# Substitutions in a minibinder against an archaeal Fe-S cluster protein

The surface that the binder covered on this archaeal Fe-S cluster protein ran from the N-terminal helix across neighbouring loops and helices, mixing nonpolar side chains with charged ones. All structures and binding effects here were predicted by computer, and none was measured.

Target sequence: MTNTLYRENIMEHYRNPRNYGKLENPDLEYLGENLSCGDSLRFTLKMKKEKLDEIRFTGEACAISKAAASMLSEKILGIFIEDIMKIRKDDILKMLNIEIGPVRMKCALLPLESIQTAIRGKNDKSA

Starting minibinder, 81 residues: SSEEAEKIVEFFLEELEKGNFKNFQDAIEFMFDLFRDSEEEYEEIERFREEMRNSELSEEEKFEELKEFLEKMLERLRRRN

Predicted structure:
């Protein structure tokens, strides 16, 4: 994908976010916050047979956070929870594939960190 | 390219009309994210940001200035194409 196509994809996911909203009866709910930029994203997740079955997000977040949340939510739907926990920060940066400054880096990574923290919290409680 | 820049400016104007940006600062930073490799537009946006930072304009007034700034940029880009 060329840089032009990556920028267009980011704009598309910002304009038409996938999986936007809130689940009525989620298995997990997590409010991710980035106090440095005032971003807030709420994720609601539903698992089935150790896979992510449904995910929705809402919130007041910067454009890169919102686009990254949309793109990530689409990529992880139907994937085993174990494999979601293996996703690295570099994978998010490759997914966006534009140069992001250090300040905006936290915005770009907020969705991954929020989703993985939510899943990790469930594991801790069930132990 | 000048065609890429035109598409990005059109996107921002449309989203401004819908009121879809979190706040003025986010809109500006998103423009930098998308224009980082476009030397001329990047410098123009940077000067605009400095003008807005140094102004006493309200958030709403800054959005109106951004709309006018982008409309002028779009007109110039369309003349080149």
């Amino acid at each position: 994908m060329t840089n032009t196509l990556y920028r267009e994809n980011i704009m598309e996911h910002y304009r038409n976010p996938r999986n936007y909203g809130k689940l009525e009866n989620p298995d997990l709910e997590y409010l991710g916050e980035n106090l440095s930029c005032g971003d807030s994203l709420r994720f609601t997740l539903k698992m089935k047979k150790e896979k992510l079955d449904e995910i929705r997000f809402t919130g007041e977040a910067c454009a890169i956070s919102k686009a990254a949340a949309s793109m990530l939510s689409e990529k992880i739907l139907g994937i085993f929870i174990e494999d979601i926990m293996k996703i690295r920060k570099d994978d998010i940066l490759k997914m966006l594939n534009i140069e992001i400054g250090p300040v905006r880096m936290k915005c770009a990574l907020l969705p991954l960190e929020s989703i993985q923290t939510a899943i990790r919290g469930k594991n801790d409680k069930s132990a | 390219s000048s065609e890429e820049a035109e598409k990005i400016v059109e996107f921002f104007l449309e989203e401004l009309e819908k009121g879809n940006f979190k706040n003025f600062q986010d809109a500006i930073e998103f423009m930098f994210d998308l224009f980082r490799d476009s030397e001329e537009e990047y410098e123009e946006i940077e000067r605009f940001r400095e003008e807005m930072r140094n102004s006493e304009l309200s958030e709403e007034e800054k959005f109106e200035e951004l709309k006018e700034f982008l409309e002028k940029m779009l007109e110039r880009l369309r003349r080149r194409n």

The binder's first helix lay along the target's T4 to R15, a loop passed target Y14 and D39, and the second helix reached target A63 and R104. Each variant was made from the current lead, the best design up to that point, and compared with it.

## I8M

Binder I8, in the first helix, packed against target M11. With methionine there, predicted affinity dropped sharply. The model could not place the variant reliably; perhaps the longer, more flexible side chain fitted less well than branched isoleucine.

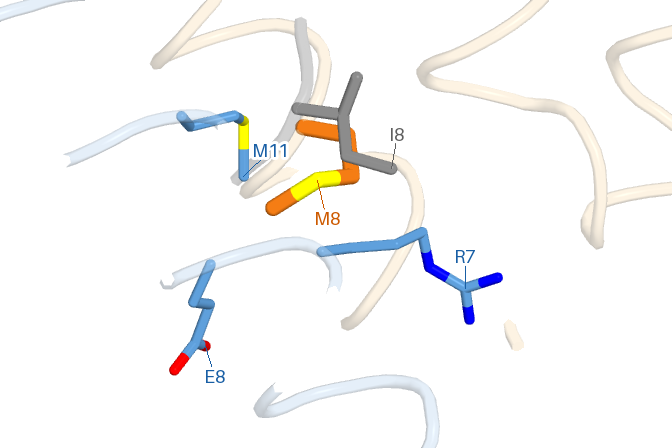
I8M overlaid on the earlier pose near target R7, E8 and M11, with the old side chain gray, the new one orange and target residues blue. Dashes in these pictures mark polar contacts in a single prediction; the discussion ignores those that don't recur across predictions.

## E4K, K7R and L34F

In the first helix, E4 hydrogen-bonded to target T4 and paired with target R7, while K7 paired with target E8. L34, in the second, rested on target R7 and M11. One would expect this variant to bind far more weakly. The new arginine kept its salt bridge and F34 added target I10, but K4 faced target R7, and I8 left target M11. Repulsion or crowding may have contributed, though no substitution was isolated.

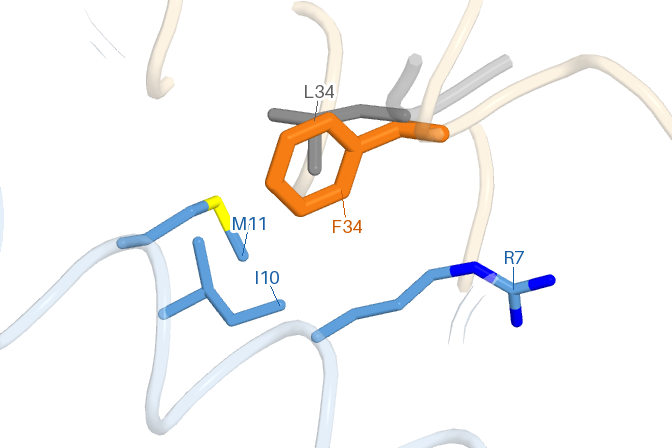
L34F beside target R7, I10 and M11.

## M31A

M31, in the binder's second helix, had no persistent target contact. According to the model, alanine likely diminished binding greatly. It made no steady contact either, so the interface offered no explanation; methionine may have supported the binder's own fold.

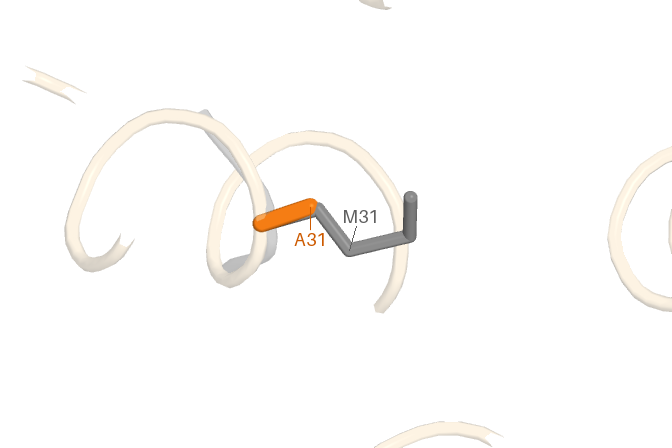
M31A, with no target residue close enough to draw.

## F30R

Binder F30, in the second helix, sat against target I10, Y14 and A63. The arginine variant performed far worse in the prediction. It found no dependable placement, plausibly because it brought a charge into a nonpolar patch.

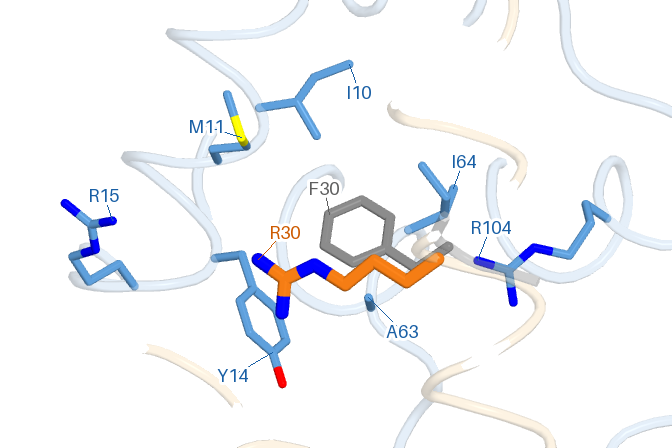
F30R overlaid on the earlier pose near target I10, Y14, A63 and R104.

## E15V

Binder E15, late in the first helix, lay against target Y14 and formed a salt bridge with target R15. With valine, computed affinity fell steeply. The binding mode became uncertain; valine is short, uncharged and a poor helix former, any of which might have mattered.

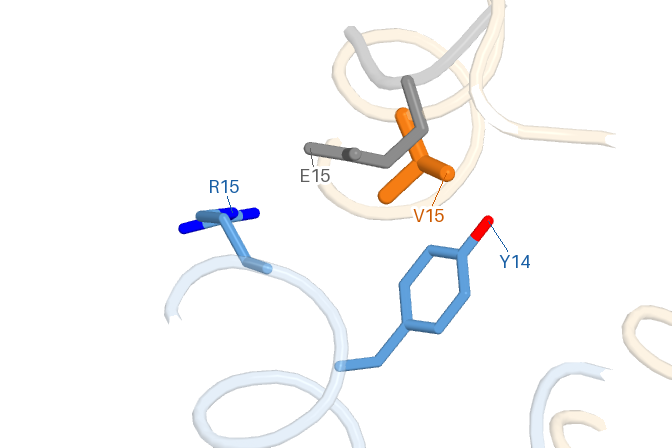
E15V overlaid on the earlier pose near target Y14 and R15.

## F30T

Threonine next replaced the binder's ring that contacted target I10, Y14 and A63. One would expect much weaker binding than with the current lead. T30 kept A63 and hydrogen-bonded to target R104, but was apparently too small to reach I10 and Y14.

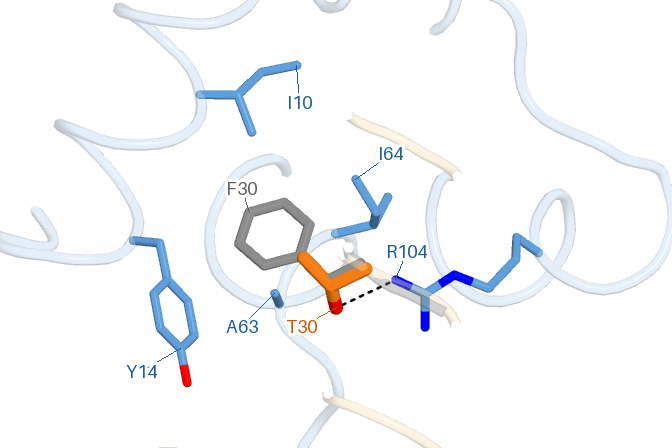
F30T among target I10, Y14, A63 and R104.

## N20T

N20, in the binder's loop, made a backbone hydrogen bond with target Y14. The model indicated that threonine likely enhanced binding. T20 kept that bond and added both hydrogen bonding and packing with the tyrosine, which its hydroxyl and methyl groups probably suited. This variant became the current lead.

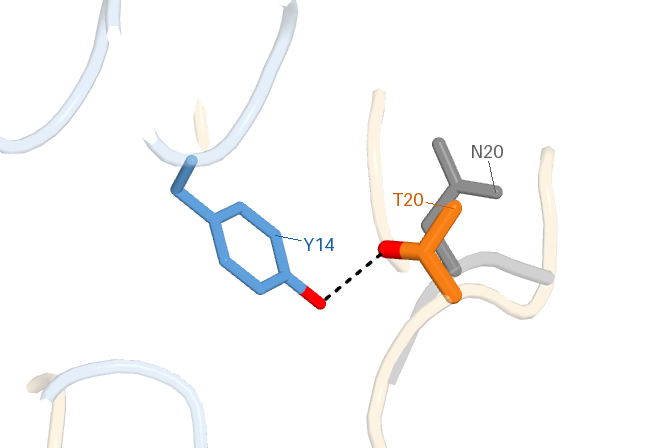
N20T beside target Y14.

## D33V

D33, in the binder's second helix, formed a salt bridge with target R104. The valine variant did worse in the model. V33 packed on target I64 and I98, but its salt bridge was gone, as was binder D26's to the same arginine. The nonpolar gain apparently did not cover that loss.

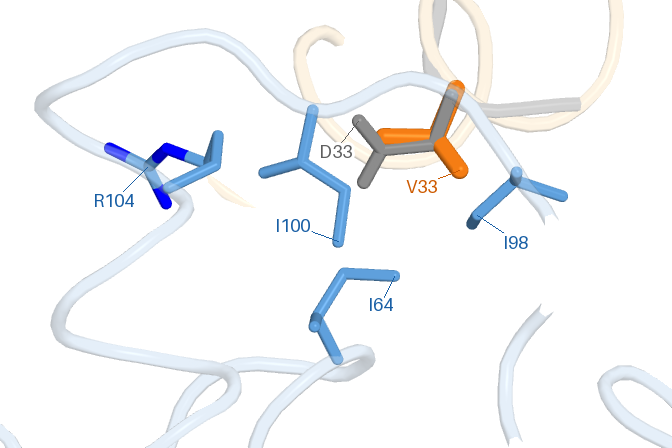
D33V among target I64, I98 and R104.

## K22S

From the binder's loop, K22 hydrogen-bonded to the backbone of target C37 and G38, paired with D39 and lay against A61. With serine, predicted affinity decreased markedly. S22 only grazed target E60, A61 and K66, presumably lacking the reach and charge for lysine's partners.

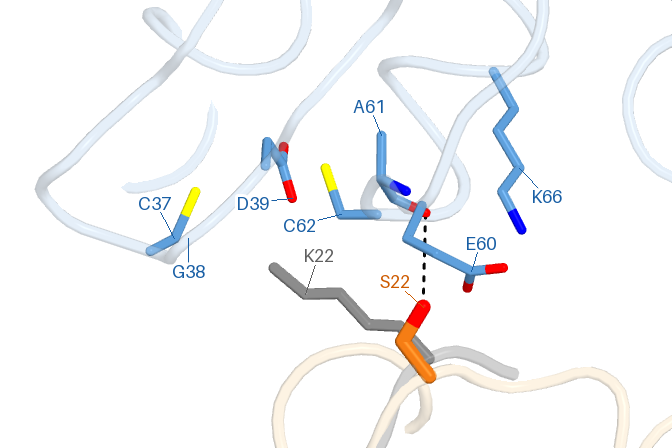
K22S near target C37, G38, D39 and A61.

## F30Y

Tyrosine added a hydroxyl to the binder ring lying against target I10, Y14 and A63. This variant would be expected to bind far less tightly. No convincing complex emerged, suggesting that the site lacked room or a partner for the hydroxyl.

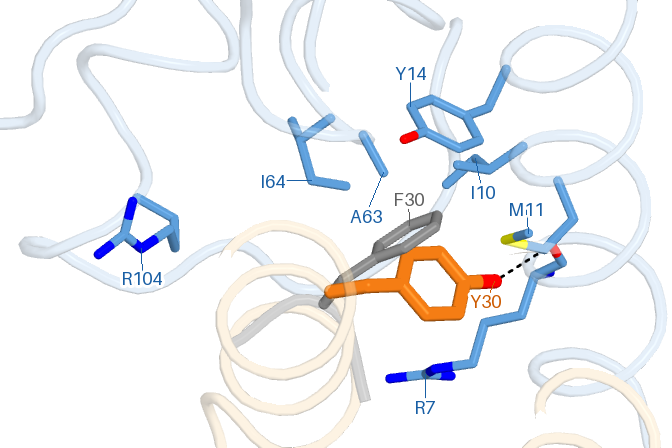
F30Y among target I10, M11, Y14 and A63.

## F11I

F11, in the binder's first helix, spanned target M11, Y14 and R15. By the model's account, isoleucine likely weakened binding greatly. I11 kept M11 and R15 but missed Y14, and binder T20 stopped packing there too. The flat ring may have helped seat the tyrosine.

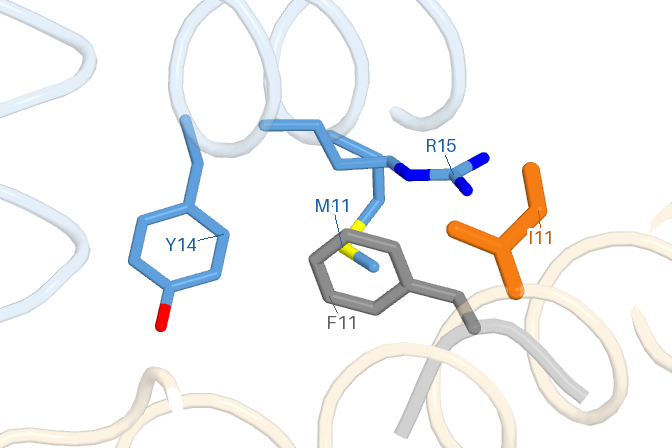
F11I beside target M11, Y14 and R15.

## F11W, E14V and F30L

Binder F11 covered target M11, Y14 and R15, its helix neighbour E14 paired with target R15, and F30 contacted target I10, Y14 and A63. The variant's predicted performance was far below the current lead's. W11 kept its partners and added a backbone hydrogen bond with R15, but V14 scarcely reached that arginine and L30 retained only A63. Those losses were plausible causes, though the three effects could not be separated.

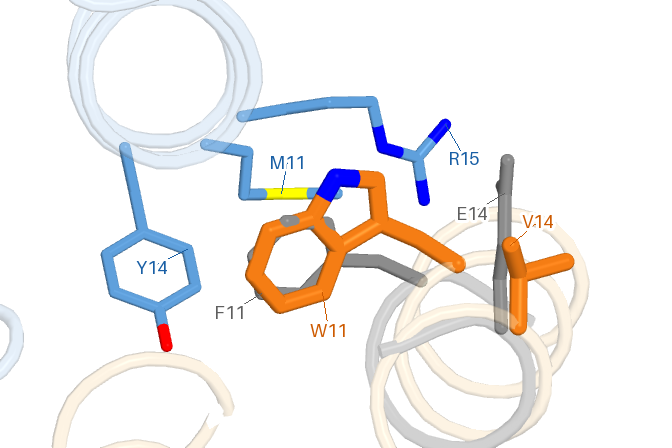
F11W and E14V beside target M11, Y14 and R15.

## D37E

D37, in the loop after the binder's second helix, paired with target R7 but sat near the like-charged target E99. With glutamate, predicted affinity rose. E37 gave up the salt bridge and made a backbone hydrogen bond with E99, while binder R36 lost its own. Binder I8 now packed on target R7, and L34 on target I10. The unfavourable charge remained, so this repacking may have been the benefit. D37E was carried forward.

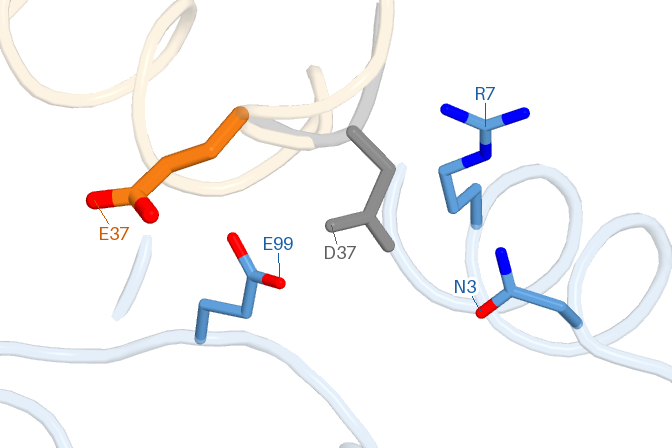
D37E near target N3, R7 and E99.

## F21L

F21, in the binder's loop, rested on target Y14. One would expect the leucine variant to bind much more weakly. L21 still touched Y14, but neighbouring T20 lost its packing and added hydrogen bond there, suggesting that phenylalanine had held the loop in position.

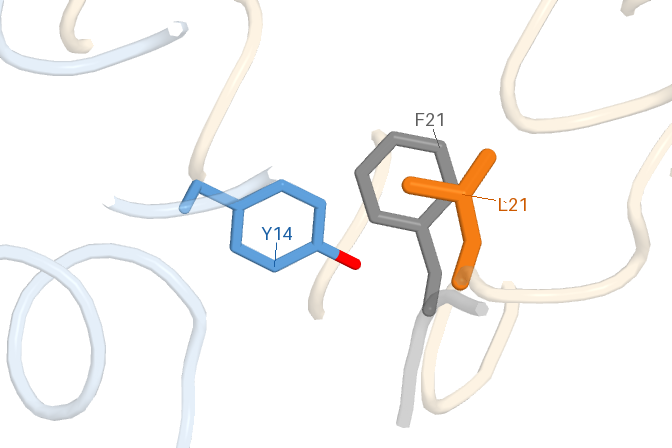
F21L beside target Y14.

## E29N, D33E and E37P

Binder E29 packed against target R104, D33 paired with that arginine, and E37 made a backbone hydrogen bond with target E99. The model suggested that these substitutions together greatly diminished binding. It gave no trustworthy pose, leaving no contacts to explain the result.

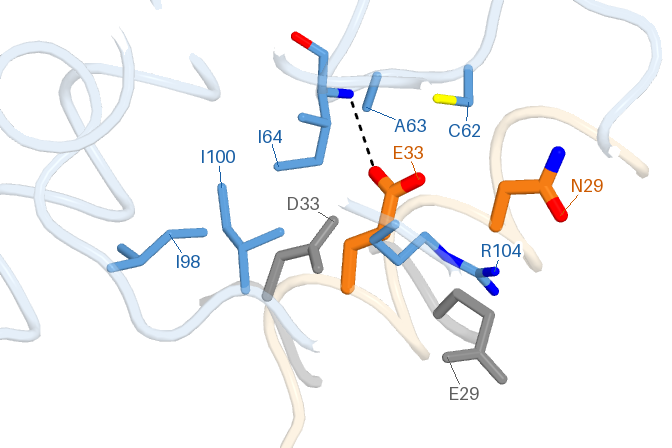
E29N and D33E near target A63, I64 and R104.

## E4V, E15K and K18W

Along the binder's first helix, E4 engaged target T4 and R7, E15 engaged target Y14 and R15, and K18 sat near R15's like charge. This variant fared far worse computationally. Its placement was unresolved; putting lysine opposite R15 was one possible cause among several.

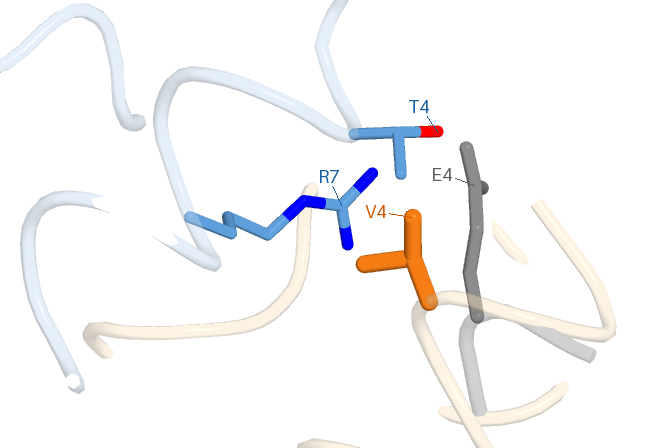
E4V near target T4 and R7.

## E4L, D33E and E37P

Binder E4 hydrogen-bonded to target T4 and paired with target R7, D33 paired with target R104, and E37 bonded through backbone to target E99. With these substitutions, predicted affinity increased, making this the current lead. L4 packed on T4 and R7, E33 kept the salt bridge, and P37, without steady contacts, removed an acid near E99. D33E and E37P had also accompanied E29N, so E4L may have helped, E29N may have hurt, or both.

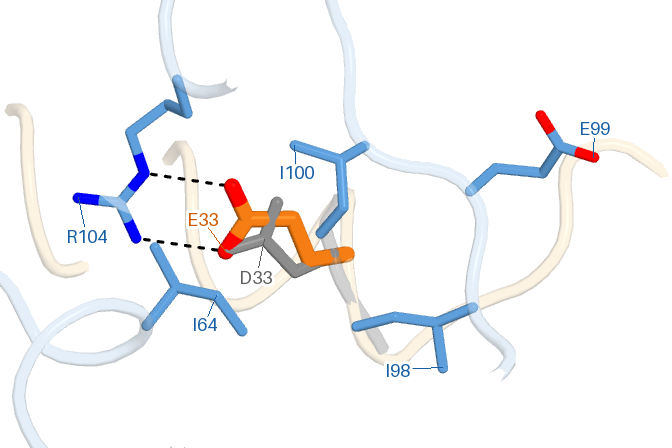
D33E near target I64, I98 and R104.

## What this target wants from a binder

The best design carried E4L, N20T, D33E and D37P, the last by way of glutamate. It was predicted to bind far better than the start, with a confidently modelled interface.

Final sequence: SSELAEKIVEFFLEELEKGTFKNFQDAIEFMFELFRPSEEEYEEIERFREEMRNSELSEEEKFEELKEFLEKMLERLRRRN

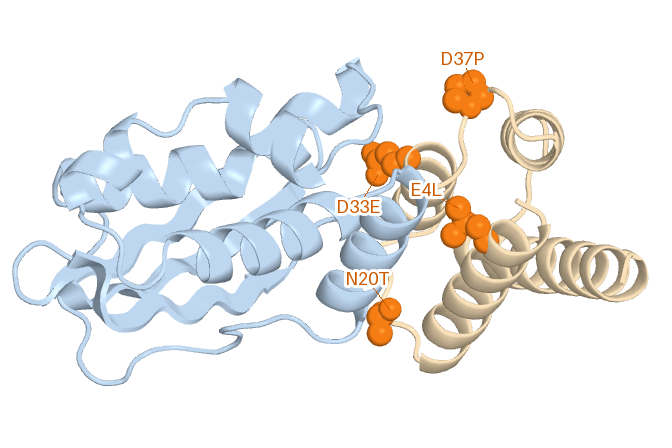
The final complex, with the target pale blue, the binder pale orange and side chains differing from the start as orange spheres.

The predictions favoured a nonpolar centre around target I10, M11 and Y14, covered by phenylalanines at binder positions 11, 21 and 30, with isoleucine at 8 and threonine at 20. Position 30 tolerated none of the charged, small or hydroxyl-bearing replacements tried alone.

Around that centre, they favoured lysine at binder position 22 for target C37 to D39, acids at 26 and 33 for target R104, and glutamate at 15 beside target Y14 and R15. Leucine at 4 and proline at 37 were supported only in combination with E33.

The models argued against shrinking the aromatic side chains, trading the acid at 33 for nonpolar packing, or trimming binder M31, which mattered despite making no steady contact with the target.